# A minibinder against a LuxR family regulator from Polyangiaceae

The binder covers a largely hydrophobic surface of this LuxR family transcriptional regulator, formed by the target's N-terminal helices and a neighbouring helix from later in the chain. It meets that surface mainly with its own helices 1 and 4.

Target sequence: MLDLVAELGGSLDLHEVLGHAYGLLSQLVPADHGALCVSRPEGHAVYDWAVAEMPERFFQGYAEMVPHDFVRIAVAERPNEVLRDTEMLSRASMERSFLYNHCRDIGMQLEHVMAVMLRDDPSWHGGLILYRDKRIAFSDHEREILQKLSRHFTNAVKNCRLFGSMAQRASLLDGVLAGIGHEAIVFNASGAEVARTSSAEKMLRAWFKPTELDPGGLPTQLADRVTWMVKDPYTPREPYWRGGALADLKVSIQRLPGGVGASFVMLLEEVPQLVPIPLPWLRILSSAEIKVAERVCWDNALIASELSITELTVKKHFSRIFDKLGIPNRAALIHMAWRQR

Starting binder: SEDEEELIKRMVKVAEKLVKEYKEVMKDSGEDMTKELRAGLLEMINSKDDKEKFDEGLEKLEKILAILGKSDDPEIKKFRLKLAIFVNMLIALY

Here is the predicted structure of the unmutated complex.
């Protein structure tokens, strides 16, 4: 099955997608008025009106009209089932209804309606409604068209909500990660990218030649790791390392906690290089001191995290290293390491 | 049936509008692509009971959508979205 909304990626706007989908529907099933709405998480009867082909006055005070909207009441009882006015209530009851008379009060003739409640899971619902001003009822064939298309609208809303949530989370992480020199790329369960931090592409271009990048800007070596993670998402993977002039690039892939739409994140981190350990130091320094000494270019917090020790312990190790080697500071340690290599 | 013939006529009308918009967006740069687009859309629309022919049209549309997906031009991106939505609607109807 073709999932073209997911392939479009990036900045999917619910209003744009559903507006186009509704526009196409209206060419296949003509109507004089119509609306497409999606519930918001803020509360009961709070809707995003992706399409409102209705007089503006219809929506004034809509929250107060909800208990009297026979269309909403009928479709809510039978979600995902397309209903016409003749399947909702008698003609006499319709003509006495609040909705029928409200429409006439605002200059909108409500002669026929066809509607469906869009529902896939309890976190949201939608409404798709078509109205006709004339006594031309919606046919069985027109009902079948809308019934077949109703799942398409439901899937479009579902996909737009998934991508919007992922993009929002990626944007929040972008601000935090950019401050510490980290970048991230987020992938769904199929291995398709759903988001990245704003400078991820810049970091990749700094570390990889253009000939190493696929058309999406992902190095082949990293693309292969994404493919393996898709095939076997529960096996831990070792980080990818690439050497540079003054730092190394560490790329790790982590499975995201249970969530909709996202399955793992690729983290990009520049790590200062290790310094060489001269052979005489193996006889002078402890094994713990060697691990700290080779990381002298790192800040103490990073050393502590990598070695699973405290920053205070790192400071103690450096003090002992300086005493044992007869040197005053980290700069001297770096200089001695490279000179005696 | 008369209902099916009317639906097909409406779908063809949508397809021709999309072909016209494609020509405007691509500015004469793809006469062969325009023919492929029209052919693919008409193959999908006219193949209700022929899955193989429907799939042949769909394959043409998938190739066109992939080519359009390589562009950073906002007008091409906008057109691609419209085309993708219509193709998905054809899949849902058939």
């Amino acid at each position: 099955m073709l999932d073209l909304v997911a392939e479009l990626g990036g900045s999917l706007d619910l209003h744009e997608v559903l507006g186009h989908a509704y526009g196409l529907l209206s060419q296949l099933v003509p109507a004089d008025h119509g609306a497409l709405c999606v519930s918001r998480p803020e509360g009961h009867a709070v809707y995003d009106w992706a399409v409102a082909e209705m007089p503006e006055r219809f929506f004034q005070g809509y929250a107060e009209m909800v208990p009297h909207d026979f269309v909403r009441i009928a479709v809510a009882e039978r979600p995902n089932e397309v209903l016409r006015d003749t399947e909702m209530l008698s003609r006499a009851s319709m003509e006495r209804s609040f909705l029928y008379n409200h429409c006439r009060d605002i200059g909108m003739q409500l002669e026929h309606v066809m509607a469906v409640m869009l529902r896939d899971d309890p976190s949201w619902h939608g409404g798709l409604i078509l109205y006709r001003d004339k006594r031309i009822a919606f046919s069985d064939h027109e009902r079948e068209i809308l019934q077949k298309l109703s799942r398409h609208f439901t899937n479009a809303v579902k996909n737009c909500r998934l991508f919007g949530s992922m993009a929002q989370r990626a944007s929040l992480l972008d601000g935090v990660l950019a401050g510490i020199g980290h970048e991230a790329i987020v992938f769904n369960a199929s291995g398709a990218e759903v988001a990245r931090t704003s400078s991820a592409e810049k970091m990749l271009r700094a570390w990889f030649k253009p000939t190493e990048l696929d058309p999406g800007g992902l190095p082949t070596q990293l693309a292969d790791r994404v493919t393996w993670m898709v095939k076997d998402p529960y096996t831990p993977r070792e980080p990818y390392w690439r050497g540079g002039a003054l730092a190394d690039l560490k790329v790790s892939i982590q499975r995201l906690p249970g969530g909709v739409g996202a399955s793992f994140v690729m983290l990009l981190e520049e790590v200062p290089q290790l310094v060489p350990i001269p052979l005489p130091w193996l006889r002078i320094l402890s094994s713990a001191e060697i691990k700290v000494a080779e990381r002298v270019c790192w800040d103490n917090a990073l050393i502590a995290s990598e070695l699973s020790i405290t920053e205070l312990t790192v400071k103690k190790h450096f003090s002992r290293i300086f005493d044992k080697l007869g040197i005053p500071n980290r700069a001297a340690l770096i200089h001695m390491a490279w000179r005696q290599r | 049936s008369e209902d099916e013939e009317e639906l097909i006529k409406r779908m063809v009308k949508v397809a021709e509008k999309l072909v016209k918009e494609y020509k405007e967006v691509m500015k004469d740069s793809g006469e062969d692509m325009t023919k492929e687009l029209r052919a693919g859309l008409l193959e999908m629309i006219n193949s209700k009971d022929d899955k193989e022919k429907f799939d042949e049209g769909l394959e043409k549309l998938e190739k066109i959508l992939a080519i359009l997906g390589k562009s950073d031009d906002p007008e091409i991106k906008k057109f691609r979205l419209k085309l993708a939505i219509f193709v998905n609607m054809l899949i849902a109807l058939y």

All structures and changes in binding described here are computed, not measured. Each mutant is made from, and compared with, the best design so far, called the parent sequence. Changes are always in the binder, and target residues are labelled as such.

## Helix 4 and the hydrophobic face

The first mutant is A84→G + I85→V + L93→K. A84 has no steady contact, I85 lies on target V17, A21 and L24, and L93 on target I145, K148 and L149. The modelled interaction gets much weaker. The binder shifts, putting V85 against target L173, L177 and V265 and leaving K93 without a steady partner. Shrinking one hydrophobic anchor and putting a charge on another probably loosens the original fit.

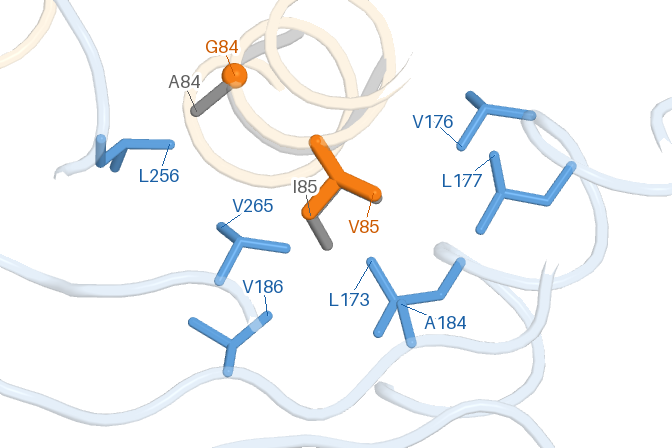
I85→V + A84→G near target L173, L177 and V265, with the old binder overlaid on the new pose; old side chains are gray, new ones orange and target residues blue. Each close-up shows one of several predicted models, with close polar atoms joined by dashes; the text follows the consensus of the predictions, so the two can differ.

In E62→Y + K78→Y + R80→P + F86→K, the old residues respectively touch target L2, graze target E16, form a salt bridge with target E7 and rest on target L24. This mutant is expected to be a far weaker binder, and it has no reliable placement. Proline may disrupt helix 4, and lysine is a poor partner for leucine.

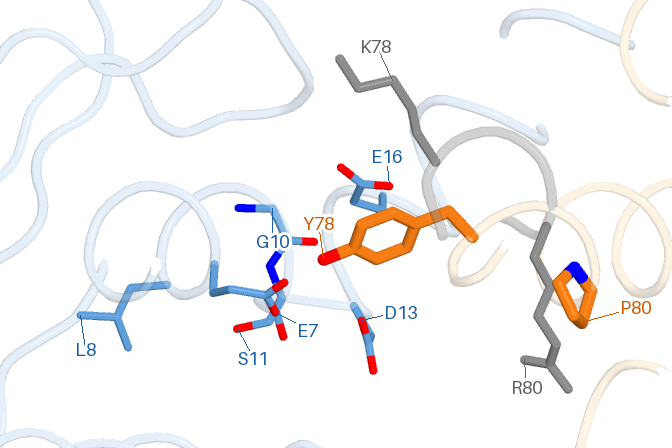
K78→Y + R80→P beside target E7, L8 and E16.

K82→L + A84→E + F86→Y + N88→I alters residues lying on target H20 (K82) and L24 (F86), along with the uncommitted A84 and N88, which brushes target L2, L4 and H152. The modelled interaction is essentially unchanged, and the parent sequence stays. L82 adds target L24, Y86 keeps it, and I88 reaches target M1. Binder R10 gains a salt bridge while R80 loses one, so gains and losses may cancel.

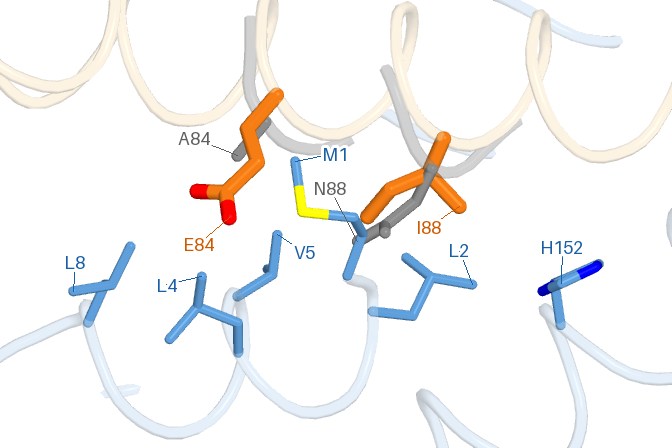
N88→I + A84→E near target M1, L4 and L8.

## The target's N-terminus and the central patch

M11→E + K17→Q + N88→D changes N88 again, with M11, which grazes target L28, and K17, which hydrogen-bonds to target Q27. The modelled interaction gets stronger, and this becomes the parent sequence. D88 sits against target M1, L2 and L4 and hydrogen-bonds to the backbone of target V5. A carboxylate suits the exposed backbone NH groups at the start of a helix, which may outweigh Q17 losing its hydrogen bond, though the three changes are not separated.

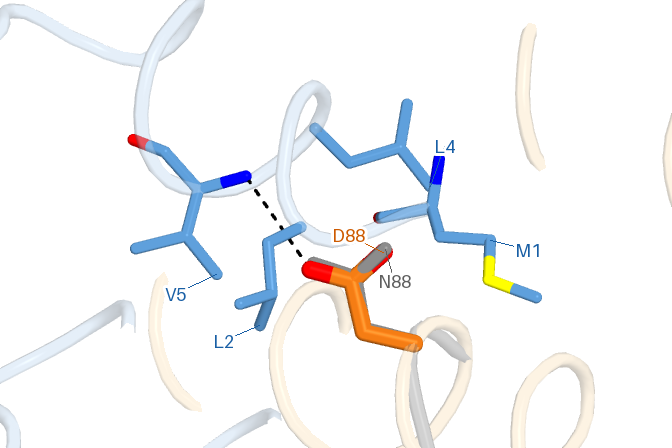
N88→D with target M1, L2, L4 and V5, the old binder overlaid on the new pose.

Next comes D3→E + E62→K + F86→W + M89→F. D3 touches target H141, E62 skims target L4, F86 covers target L24, and M89 sits among target A21, L24, L149 and F153. The mutant is expected to be a stronger binder, and all four changes carry forward into the parent sequence. F89 adds target L25 and H152, W86 extends to target L28, E3 hydrogen-bonds to target S139, and K62 settles on target L4. The larger rings plausibly fill the hydrophobic surface better.

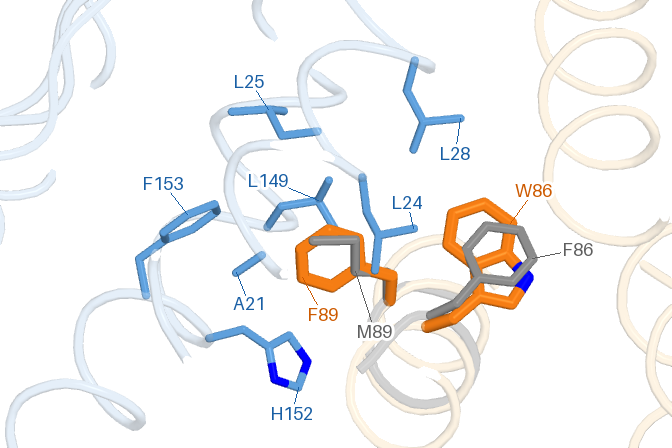
M89→F + F86→W against target L24, L25, L28 and F153.

E3→T + E4→T + L81→W + A84→L involves E3, bonded to target S139, and E4, at the edge of target H141. L81 spans target L8, E16, V17 and H20, and A84 now nestles against target L4, V5 and L8. Here the modelled interaction is much weaker. W81 moves toward target E7 and L12, L84 loses target V5 and L8, and T3 loses target S139. The added bulk may crowd helix 4 out of its seat.

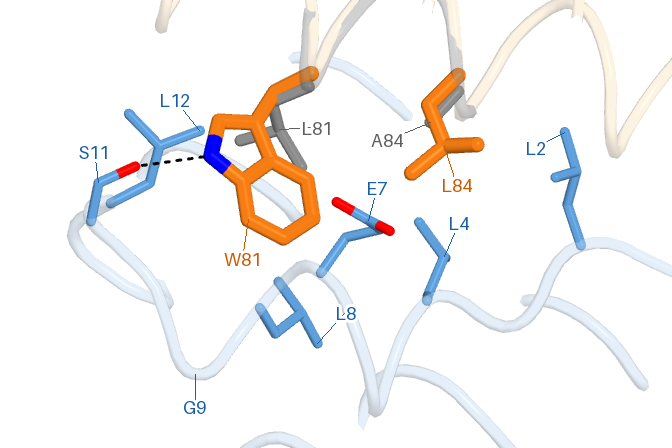
L81→W + A84→L near target L4, E7, L8 and L12.

V14→N + L65→Y + A84→F + L93→M replaces A84 and three residues at target Q27 (V14), loosely at target L4 (L65), and at target I145, K148 and L149 (L93). A far weaker binder is expected, with no dependable pose. One possible cause is too little room for a ring at position 84.

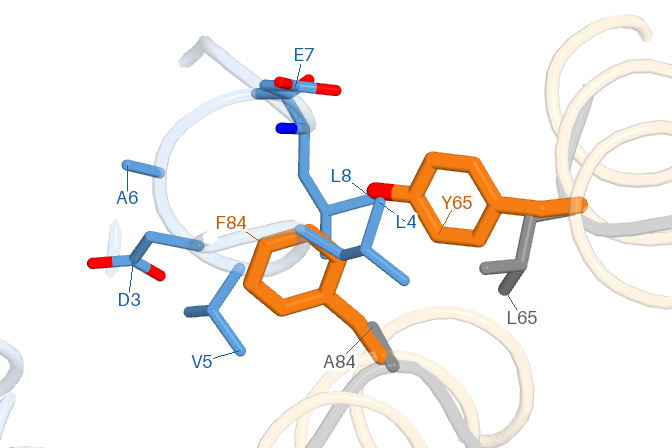
A84→F + L65→Y near target L4, V5 and L8, overlaid on the earlier pose.

E4→R + F89→Y + L93→F alters the peripheral E4 and both residues that meet target L149. The modelled interaction weakens sharply, and the binder's position becomes uncertain. Tyrosine could bury a hydroxyl in F89's nonpolar pocket, although either other change may contribute.

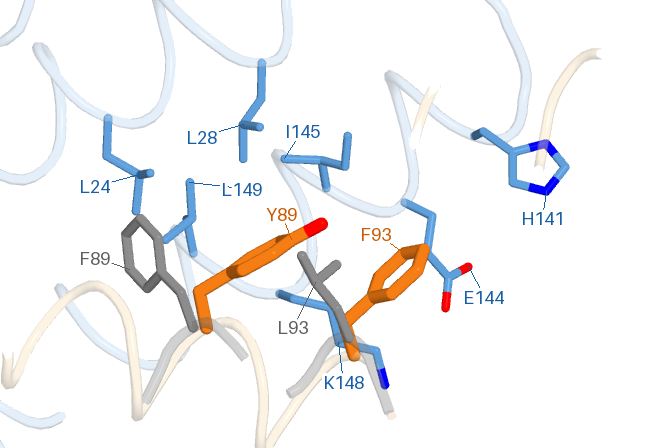
F89→Y + L93→F near target L24, I145 and L149.

## Helices 1 and 4 along the site

In L7→F + I85→T + D88→N, L7 starts on target L28, H141 and I145, I85 on target V5, V17, A21 and L24, and D88 bonded to the backbone of target L4 and V5. This is expected to be a much weaker binder. No convincing pose emerges; threonine may be too polar for its surroundings, and asparagine a poorer partner for backbone NH groups.

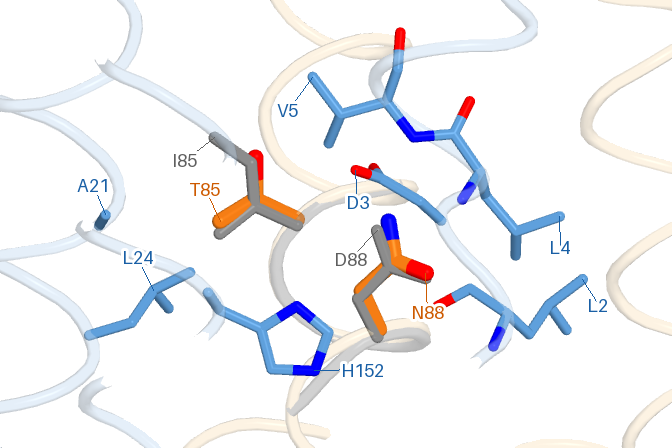
D88→N + I85→T near target L4, V5 and A21, overlaid on the earlier pose.

E3→R + L7→R + L81→F changes two neighbours of target H141, plus the leucine bridging target L8 and H20. The modelled interaction gets far weaker. R3 loses target S139, R7 loses target L28, and F81 touches only target L8 and L12. Like tryptophan, phenylalanine seems unable to take leucine's place beside target V17.

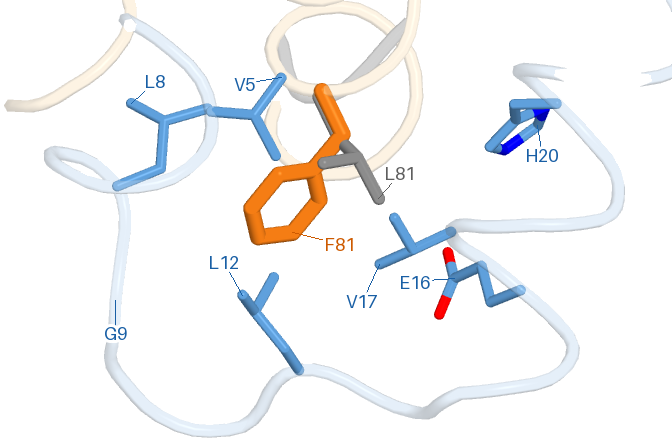
L81→F among target L8, L12, V17 and H20.

E11→D + Q17→D + I85→L combines two residues that merely graze target L28 and Q27 with the well-packed I85. The result is expected to be a far weaker binder. Both aspartates stay marginal, while L85 gains target H20 but loses target V17 and L24. Since leucine and isoleucine are the same size, shape may matter here.

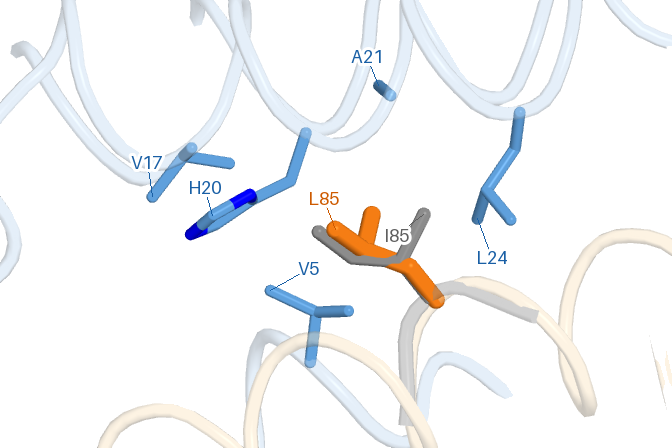
I85→L with target V17, H20, A21 and L24.

V14→T + Q17→S + R80→K + L93→F covers two residues near target Q27, R80 on target L8, and L93 between target I145, K148 and L149. A large weakening of the modelled interaction follows. T14 and S17 make little or no contact, and F93 trades target K148 for L28. K80 gains a hydrogen bond to the backbone of target L8, but binder L81 and A84 both lose that leucine, suggesting that helix 4 is displaced.

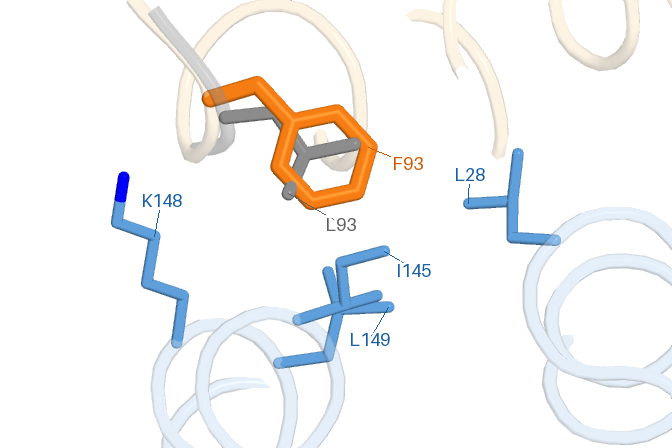
L93→F with target L28, I145, K148 and L149.

E11→R + K78→H + D88→P + A92→I changes the backbone-bonded D88 and three residues lightly touching target L28 (E11), E16 and H20 (K78), and K148, L149 and H152 (A92). The mutant is expected to be a much weaker binder and finds no settled pose. Proline cannot make the carboxylate's hydrogen bonds and probably distorts the helix.

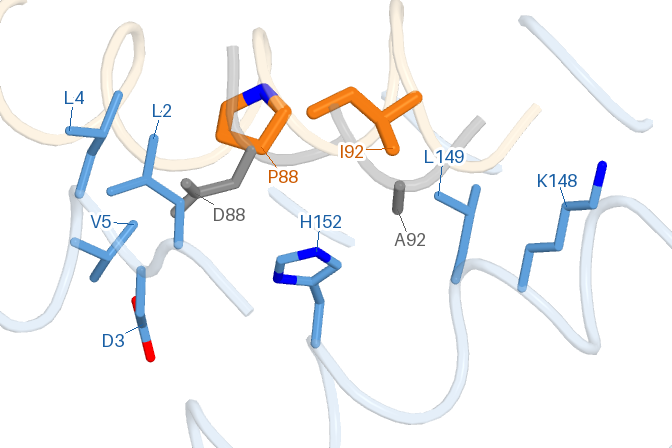
D88→P + A92→I near target L4, V5 and H152, overlaid on the earlier pose.

E3→Y + K62→R + R80→S + L81→K replaces residues at target S139 (E3), L4 (K62) and L8 (R80 and L81). The modelled interaction becomes much weaker. Y3 keeps only target H141, while R62 and S80 have no steady partner. K81 forms a salt bridge with target D13, which apparently does not repay the lost hydrophobic contact.

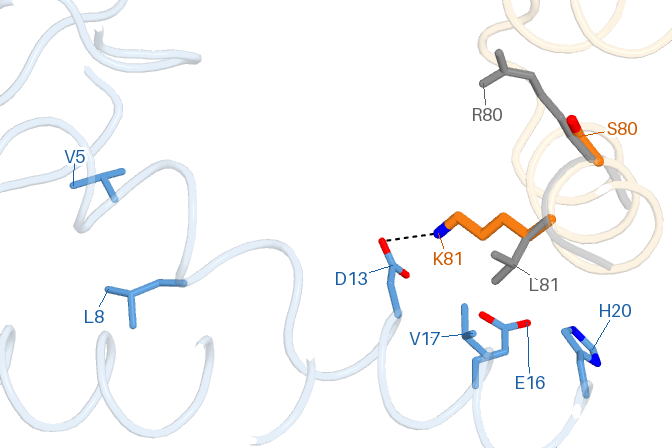
L81→K + R80→S near target L8, D13 and V17.

In R10→M + K82→L + A84→Q + I85→S, R10 starts on target L28 and P30, hydrogen-bonded to the former's backbone. K82 lies on target H20 and L24, and A84 and I85 share target V5. A much weaker binder is expected, with no trustworthy placement. K82→L appeared earlier in a neutral mutant, so the other changes are likelier causes, particularly a small polar serine in I85's hydrophobic seat.

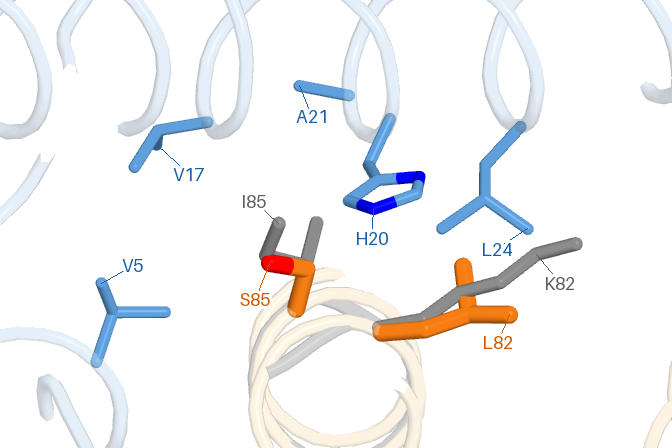
I85→S + K82→L near target V17, H20 and L24, overlaid on the earlier pose.

L7→I + R10→M + A92→F alters two residues on target L28 and the alanine just beside target H152. The modelled interaction gets far weaker, leaving the pose unresolved. Methionine cannot supply arginine's side-chain hydrogen bond, but no contacts are available to single out a cause.

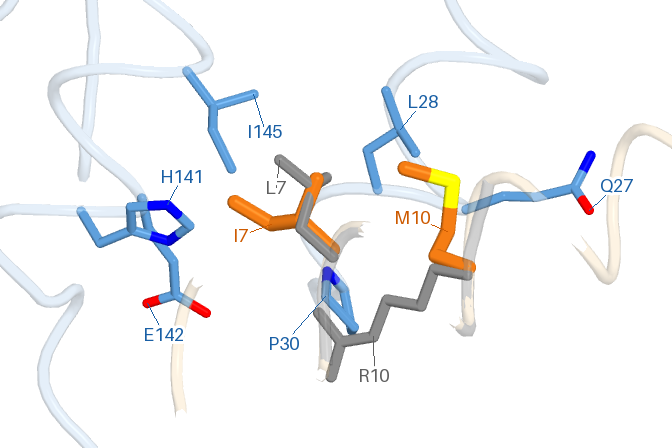
R10→M + L7→I near target L28, P30 and I145, overlaid on the earlier pose.

## What the target wants

The best design carries D3→E + M11→E + K17→Q + E62→K + F86→W + N88→D + M89→F. It has a confidently modelled interface and is expected to be a much stronger binder than the starting design.

Final binder: SEEEEELIKREVKVAEQLVKEYKEVMKDSGEDMTKELRAGLLEMINSKDDKEKFDEGLEKLKKILAILGKSDDPEIKKFRLKLAIWVDFLIALY

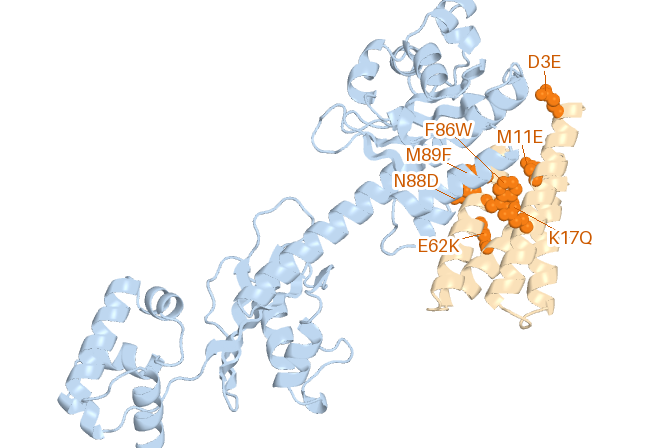
The final complex, with the target pale blue, the binder pale orange and changed side chains as orange spheres.

Every mutant combines several changes, so preferences at single positions are inferences. The predictions favor a closely fitted hydrophobic face on binder helix 4: L81 and I85 over target V17, W86 over target L24 and L28, F89 between target A21 and F153, and L93 on target I145 and L149. They also favor D88 against the target's N-terminal backbone, despite the nearby like charge of target D3. On helix 1, the favored residues are E3 for target S139, and L7 and R10 for target L28.

The predictions argue against rings or lysine at binder position 81, smaller, polar or differently branched residues at 85, and proline in helix 4. Once A84 packs against the target, it appears best left small, as does A92. Aromatic bulk is favored at 86 and 89, while the other hydrophobic anchors appear best served by the aliphatic side chains they already have.